User: Let's work through a computational design run in which mutations are tried in turn on a 92-residue minibinder. The target is the addiction module toxin RelE from the Patescibacteria group.
The target sequence: MQYVFKGNSVKEFSKLHKKAQSQIKQKLDFYMSAQSPLDFAEHLTDFELGEYRFRIGDYRVAFDVENNTVKILKVGHRKDVYK
The starting binder: QEELKKSVKETLSKAQALAKEGKSAQIVLDVLGDGFEDVFRAKAKGLSKKKAEEVEMEKEAVNIKLNKFHRKSDDVKALIELAEKEINKYFQ

Predicted starting complex, target first:
Amino acid sequence: MQYVFKGNSVKEFSKLHKKAQSQIKQKLDFYMSAQSPLDFAEHLTDFELGEYRFRIGDYRVAFDVENNTVKILKVGHRKDVYK
Amino acid sequence: QEELKKSVKETLSKAQALAKEGKSAQIVLDVLGDGFEDVFRAKAKGLSKKKAEEVEMEKEAVNIKLNKFHRKSDDVKALIELAEKEINKYFQ
């Protein structure tokens, strides 16, 4: 399974410190290589942006799945993700 | 170790309080996930890289169980019971 950053998530990711970017990329690569990457994701059922969300340390990565591709819509710190 | 067990109980109590308020399974799962993130981070503190990776996988195993349950059910009480069962594998 592959992933891509879409829309505002590109800028959101680029604004994170390099350590956070590295942590997020490392976990994303790990999840995408797993047999069932969505096992690591929470399915979002309330009115939030995205169908799914990864928890990566203190960061949250909200995404949709389209054409067997994780399309990242939002990246943020757990304290800021509700805003 | 005693502080970690206390933190686990506090997280479960927060989740139970939200359940009594009628909060959704997603809200309860968020609180459980955040609390368990903090507890496992504390467990990993000061460990070798290899041991810290083992603790990270313990956390992922708990989260996978909760994520899979939530996909099938919005039963908040059952979600908290599952969370307690799974977390206690690592903090008893």
How does this binder sit?

Reply: It uses two helices. On helix 2, D30, D34 and D38 form salt bridges with the target arginines R53, R55, R60 and R78, while R41 pairs with target D58. Nearby, Q26 hydrogen-bonds around target T45 and D46, L29 rests on E42, and E37 lies against G57. On helix 3, E56 and E60 pair with target K27, M57 meets F30, and I64 covers D39 and F40. N67, K68 and R71 finish the contact around L38 to E42. Both the structures and the effects on binding are computed, scored from a structure prediction model's interfaces, and nothing here is measured.

User: Start with helix 2 and the mutant carrying I27Y and E37Y. True or false: it would cost the binder some of its binding to the target.

Reply: True; binding is predicted to weaken. I27 only grazes target D46, and Y27 finds no lasting partner. Y37 still lies against G57, as E37 did. The visible losses are next door, where S24 and Q26 let go of D46. Perhaps the bulkier tyrosines disturb that end, but the pair can't say which one matters. The starting design remains the working design.

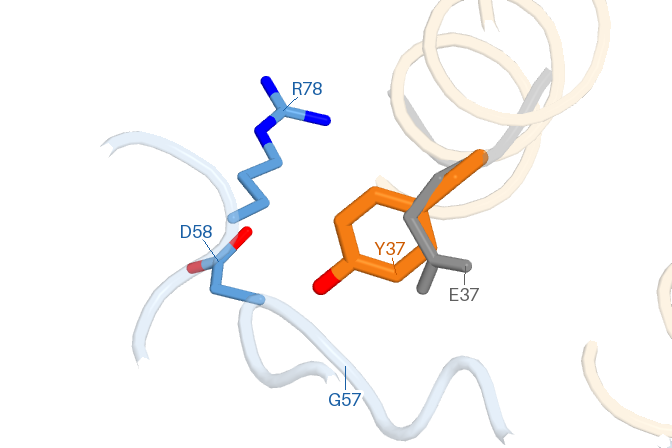
E37Y beside target residues G57, D58 and R78, with the old side chain in gray, the new one in orange and the target in blue. Each close-up shows one of several predicted models, with close polar atoms joined by dashes; the discussion ignores those that don't recur across predictions.

User: Next, Q26H on helix 2 with I64H on helix 3. Is this mutant likely to help, hurt or maintain binding?

Reply: It is predicted to impair binding, and by a large margin. Q26 hydrogen-bonds to T45, E48 and the backbone of T45 and D46; H26 merely brushes L44. H64 keeps D39 but loses I64's packing on F40. A plausible reason is that histidine is a poorer match than isoleucine for an aromatic neighbor, though the blame may be shared. The working design is unchanged.

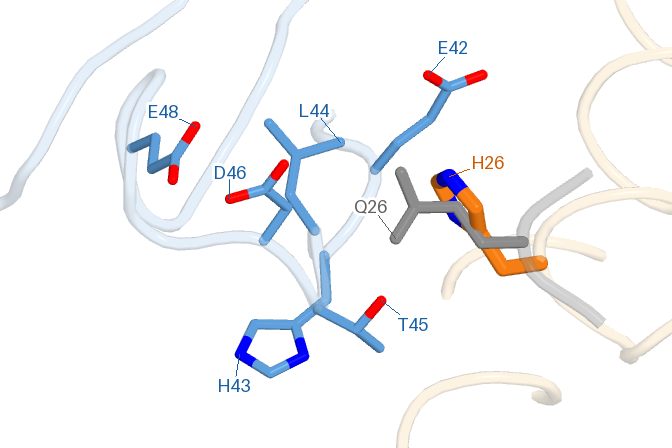
Q26H beside target residues E42, H43, L44, T45, D46 and E48.

User: Choose one label for the mutant with L29M and E37I, both on helix 2: beneficial, detrimental or neutral.

Reply: Detrimental, strongly so by prediction. M29 touches E42 only lightly, where L29 packed against it. I37 leaves G57 for R55, and an uncharged side chain can offer that arginine no salt bridge. Q26 also loses its packing on L44. New hydrogen bonds from Q26 to E42 and from N63 to the backbone of F40 don't make up for this. The working design stays.

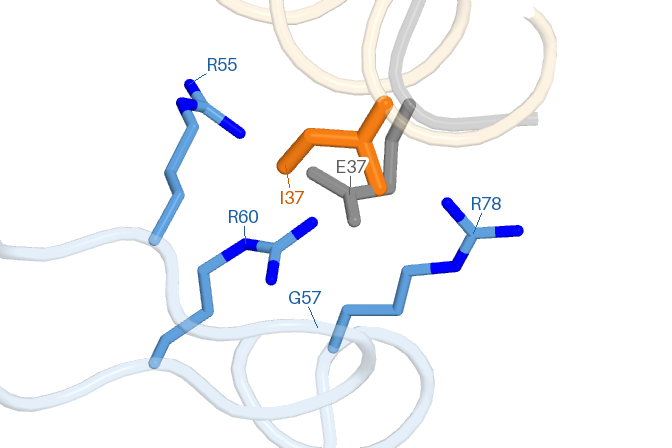
E37I beside target residues R55, G57, R60 and R78.

User: I need a binder at least as good as the working design. Does the mutant with Q26M on helix 2 and E56P on helix 3 clear that bar?

Reply: No, it is predicted to fall far short. M26 still packs on L44 and D46, but it gives up every hydrogen bond Q26 made. P56 loses the salt bridge to target K27, having no charge to offer. Proline also tends to disrupt helices, which may matter here, since E60 and N67 further along lose packing too. The two effects can't be separated, and neither mutation is kept.

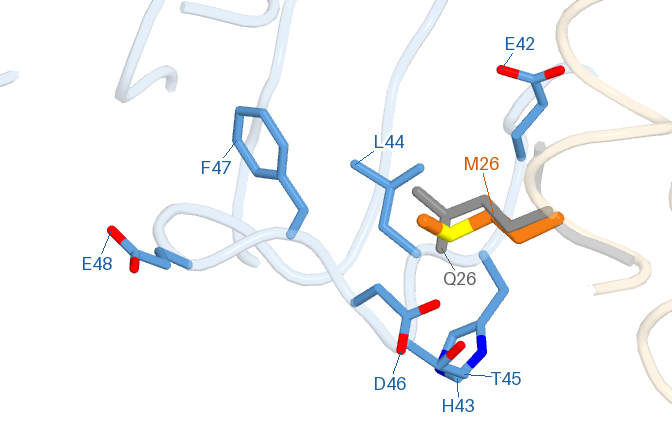
Q26M beside target residues E42, H43, L44, T45, D46, F47 and E48.

User: True or false: E56Q with I64Y, both on helix 3, would cost the binder some of its binding.

Reply: True, and the predicted loss is large. E56 pairs with K27 and I64 covers D39 and F40, but the model can't place either replacement reliably, so the new contacts explain little. One certain change is that glutamine is neutral and can't keep the salt bridge with K27. The working design stands.

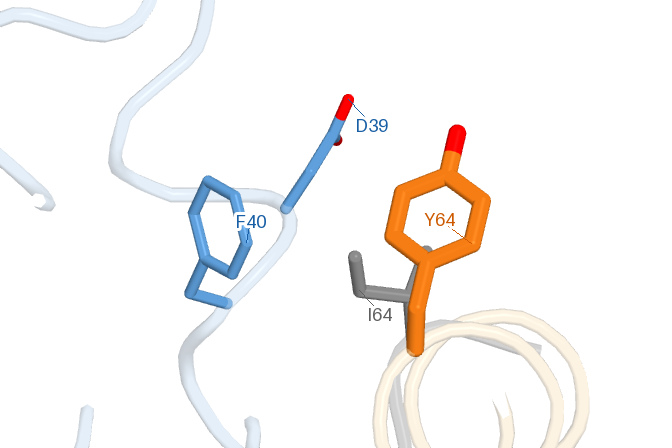
I64Y beside target residues D39 and F40.

User: Estimate the effect on binding of L29T with D30H, neighbors on helix 2: better, worse or the same?

Reply: Worse, and again heavily, in the prediction. T29 hardly reaches E42. H30 does hydrogen-bond to E42, R53 and R55, yet the salt bridges D30 made with both arginines are gone. The likely lesson is that hydrogen bonds don't replace a full negative charge between arginines, although T29 may contribute to the loss. The working design carries on as before.

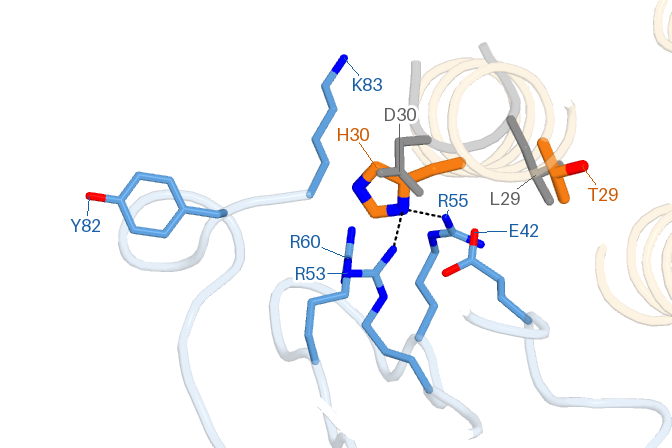
L29T and D30H beside target residues E42, R53, R55, R60, Y82 and K83.

User: Now I27Y returns, this time with E56N on helix 3. Beneficial, detrimental or neutral?

Reply: Detrimental, with a large predicted drop. Y27 again finds no steady partner, and N56 barely meets K27. Asparagine is neutral as well as shorter than glutamate, so losing the salt bridge is the likeliest cause. Q26 also loses contacts with D46 and E48, so I27Y isn't cleared. Neither mutation is carried forward.

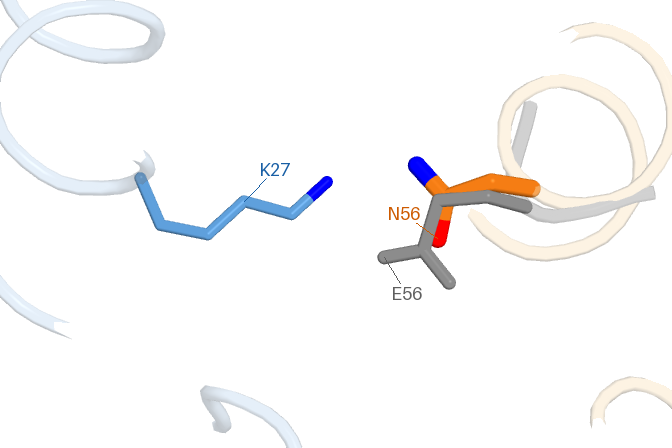
E56N beside target residue K27.

User: Back on helix 2, does the mutant with D34Y and E37F at least match the working design?

Reply: No, it falls short by prediction. D34 has salt bridges with R55 and R60; Y34 still packs on both, and on R78, but without a charge. F37 lies on G57 much as E37 did. N63 and N67 gain hydrogen bonds to the backbone of F40, while S24 and Q26 lose D46. The lost charge at 34 is a reasonable suspect, not a proven one. The working design stays put.

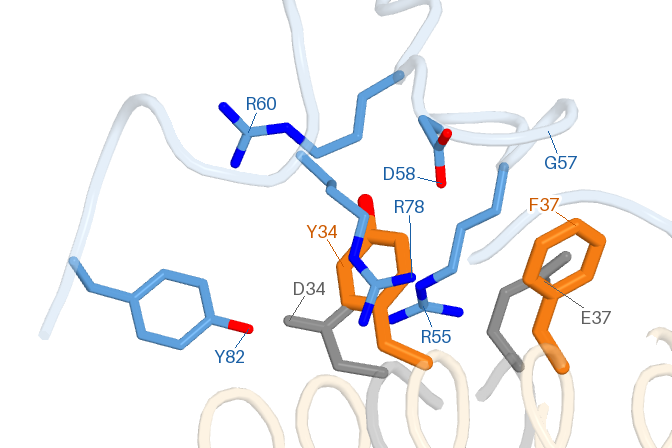
D34Y and E37F beside target residues R55, G57, D58, R60, R78 and Y82.

User: True or false: E54A with E56D, both on helix 3, would cost the binder some of its binding.

Reply: False; it is predicted to gain binding. Position 54 touches nothing on the target before or after. D56 keeps the salt bridge with K27, as expected from an acid replacing an acid. The contacts don't explain the gain itself: S24 and Q26 lose D46, and K59 now sits near the like-charged K27. Both mutations enter the new working design, with credit unassigned.

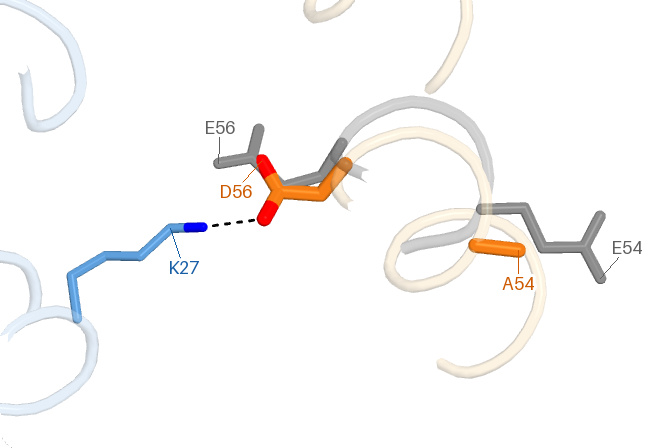
E54A and E56D beside target residue K27.

User: On that new working design, take D34S on helix 2 and R71F near the end of helix 3. Is the mutant likely to help, hurt or maintain binding?

Reply: It is predicted to impair binding, by a wide margin. S34 is small and neutral, and only skims R55, R60 and R78 where D34 held salt bridges. F71 packs on H43 but gives up R71's hydrogen bonds to the backbone of L38 and A41, which a phenylalanine side chain can't make. A new hydrogen bond from D30 to Y82 doesn't offset this. The E54A/E56D design remains the working design.

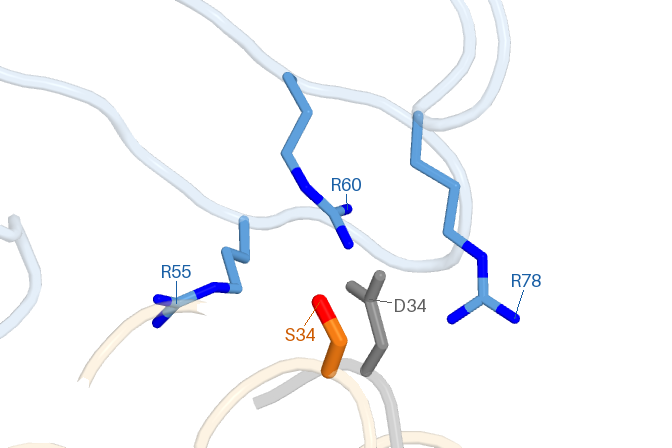
D34S beside target residues R55, R60 and R78.

User: Choose one label for the mutant with D30F on helix 2 and D56H on helix 3.

Reply: Detrimental, with a large predicted loss. Both aspartates hold salt bridges, D30 with R53 and R55, D56 with K27. The model gives no trustworthy position for either new side chain, so their contacts can't be read. Phenylalanine, at least, has no charge to answer two arginines. The working design is untouched.

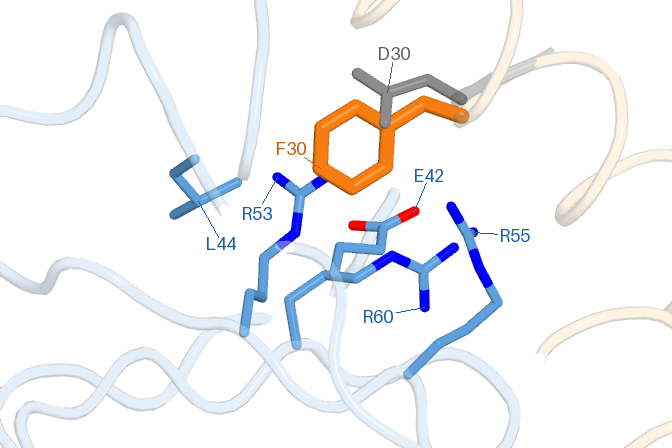
D30F, laid onto the earlier design's pose, beside target residues E42, L44, R53, R55 and R60.

User: Does the mutant with L29V on helix 2 and M57V on helix 3 clear the bar?

Reply: No, it is expected to bind less well. V29 makes only light contact with E42 and R55, and V57 no longer reaches F30, which M57 covered. Valine is smaller than leucine or methionine, so lost reach is a fair inference at both sites. The working design keeps L29 and M57.

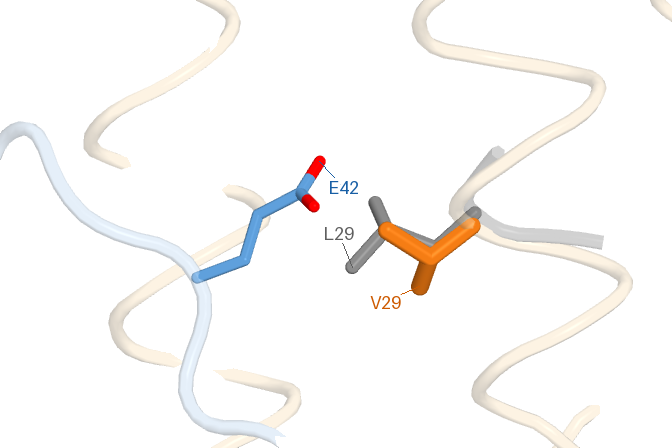
L29V beside target residue E42.

User: True or false: E60I with K68R, both on helix 3, would cost the binder some of its binding.

Reply: True, and heavily, according to the prediction. E60 has a salt bridge with K27, a hydrogen bond to Y31, and packing on Y31 and F40. I60 retains only F40, since isoleucine has neither charge nor polar groups. R68 keeps the salt bridge with target D39 but not K68's packing there. E60I looks the costlier change, though the pair doesn't prove it. Neither is kept.

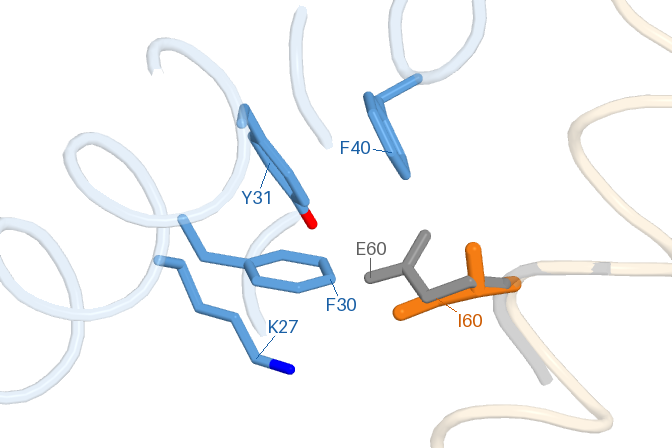
E60I beside target residues K27, F30, Y31 and F40.

User: Now I64V with N67Y, about one turn apart on helix 3. Is this mutant likely to help, hurt or maintain binding?

Reply: It is predicted to improve binding. V64 still packs on D39 and F40. N67 hydrogen-bonds to the backbone of D39 and A41; Y67 drops those bonds but packs on F40, A41 and E42. Tyrosine's larger aromatic surface, now against F40, may repay the loss, though I64V could share the credit. Both mutations join E54A and E56D in the working design.

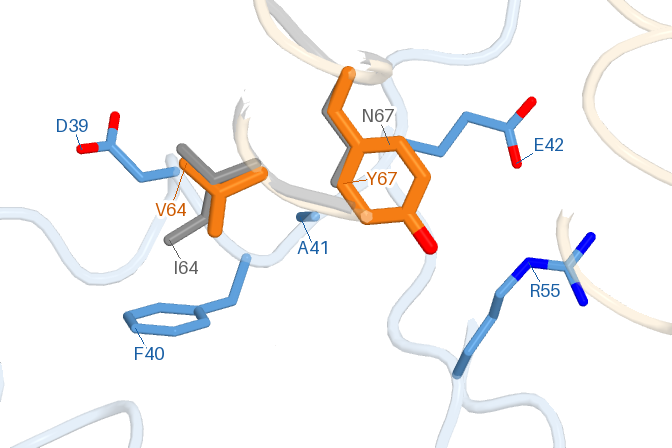
I64V and N67Y beside target residues D39, F40, A41, E42 and R55.

User: Beneficial, detrimental or neutral: S13A on helix 1 with N63W on helix 3?

Reply: Detrimental, by prediction. Position 13 has no target contact either way, and W63 only touches R55 lightly, as N63 did. The one listed loss is Q26's hydrogen bond to the backbone of T45. That hardly explains the result, though tryptophan's bulk may be hard to fit. The working design stays.

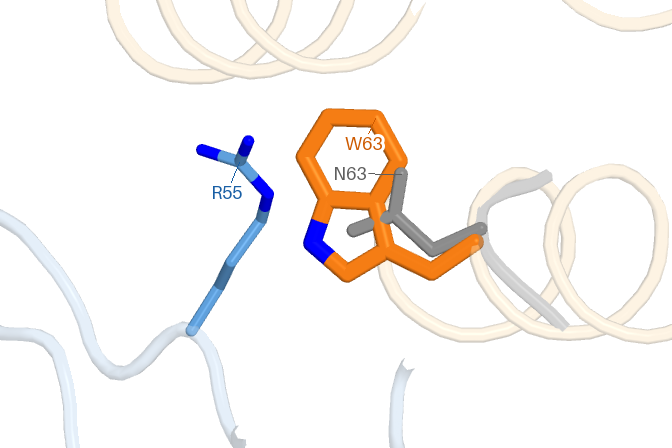
N63W beside target residue R55.

User: N63W again, now with Q26L on helix 2. Does this mutant at least match the working design?

Reply: No, it falls far short in the prediction. L26 packs on E42 and L44 but can't make Q26's hydrogen bonds to T45. W63 now packs on R55, and D34 gains a salt bridge with R78, yet L29 loses E42. Losing the polar contacts at 26 is a likely factor, with N63W also under suspicion. The working design is unchanged.

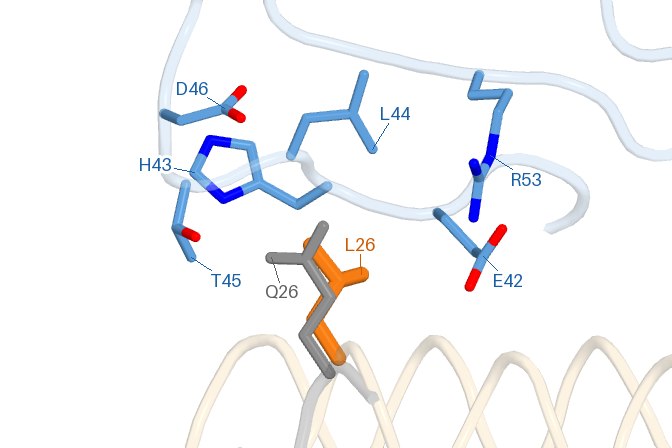
Q26L beside target residues E42, H43, L44, T45, D46 and R53.

User: So which design comes out best overall?

Reply: The one carrying E54A, E56D, I64V and N67Y, predicted to bind far better than the start.
The final binder: QEELKKSVKETLSKAQALAKEGKSAQIVLDVLGDGFEDVFRAKAKGLSKKKAEAVDMEKEAVNVKLYKFHRKSDDVKALIELAEKEINKYFQ

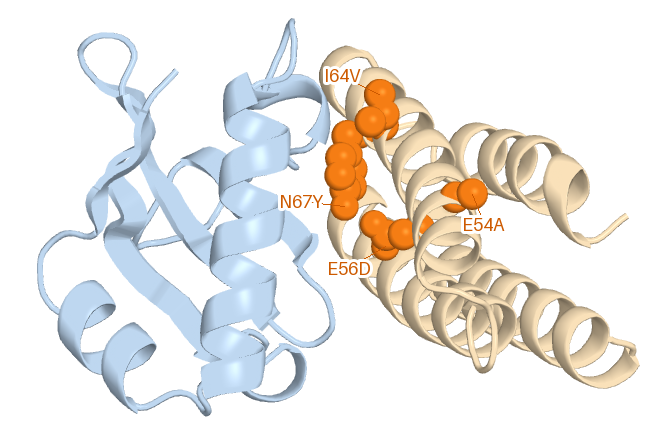
The whole final complex, with the target in pale blue, the binder in pale orange and the side chains that differ from the start as orange spheres.

User: What does this target want from a binder?

Reply: The predictions favor acids facing its basic residues. On helix 2, keep aspartate at 30 and 34 for target R53, R55 and R60; every replacement tried there sits in a losing mutant, even one that hydrogen-bonds or packs. D38 with R78, and R41 with D58, look like part of the same charge pattern but are untested. On helix 3, keep an acid at 56 and glutamate at 60 for K27. Aspartate at 56 belongs to a winning pair, whereas glutamine, asparagine, proline and histidine all appear in losing ones.

Around those charges, the predictions favor glutamine at 26, for its hydrogen bonds to T45, and leucine at 29, against E42. Position 64 suits a compact greasy side chain over D39 and F40: isoleucine or valine, not histidine or tyrosine. Tyrosine at 67 looks useful beside F40, though it arrived together with I64V. M57, K68 and R71 are best left alone, each having been changed only once and in a losing pair.

Avoid neutral side chains where an acid meets arginine or lysine, aromatics or isoleucine at 37, and tryptophan at 63. Those last two cautions are softer, because every such mutation was tried with a partner and the contacts explain only part of the loss.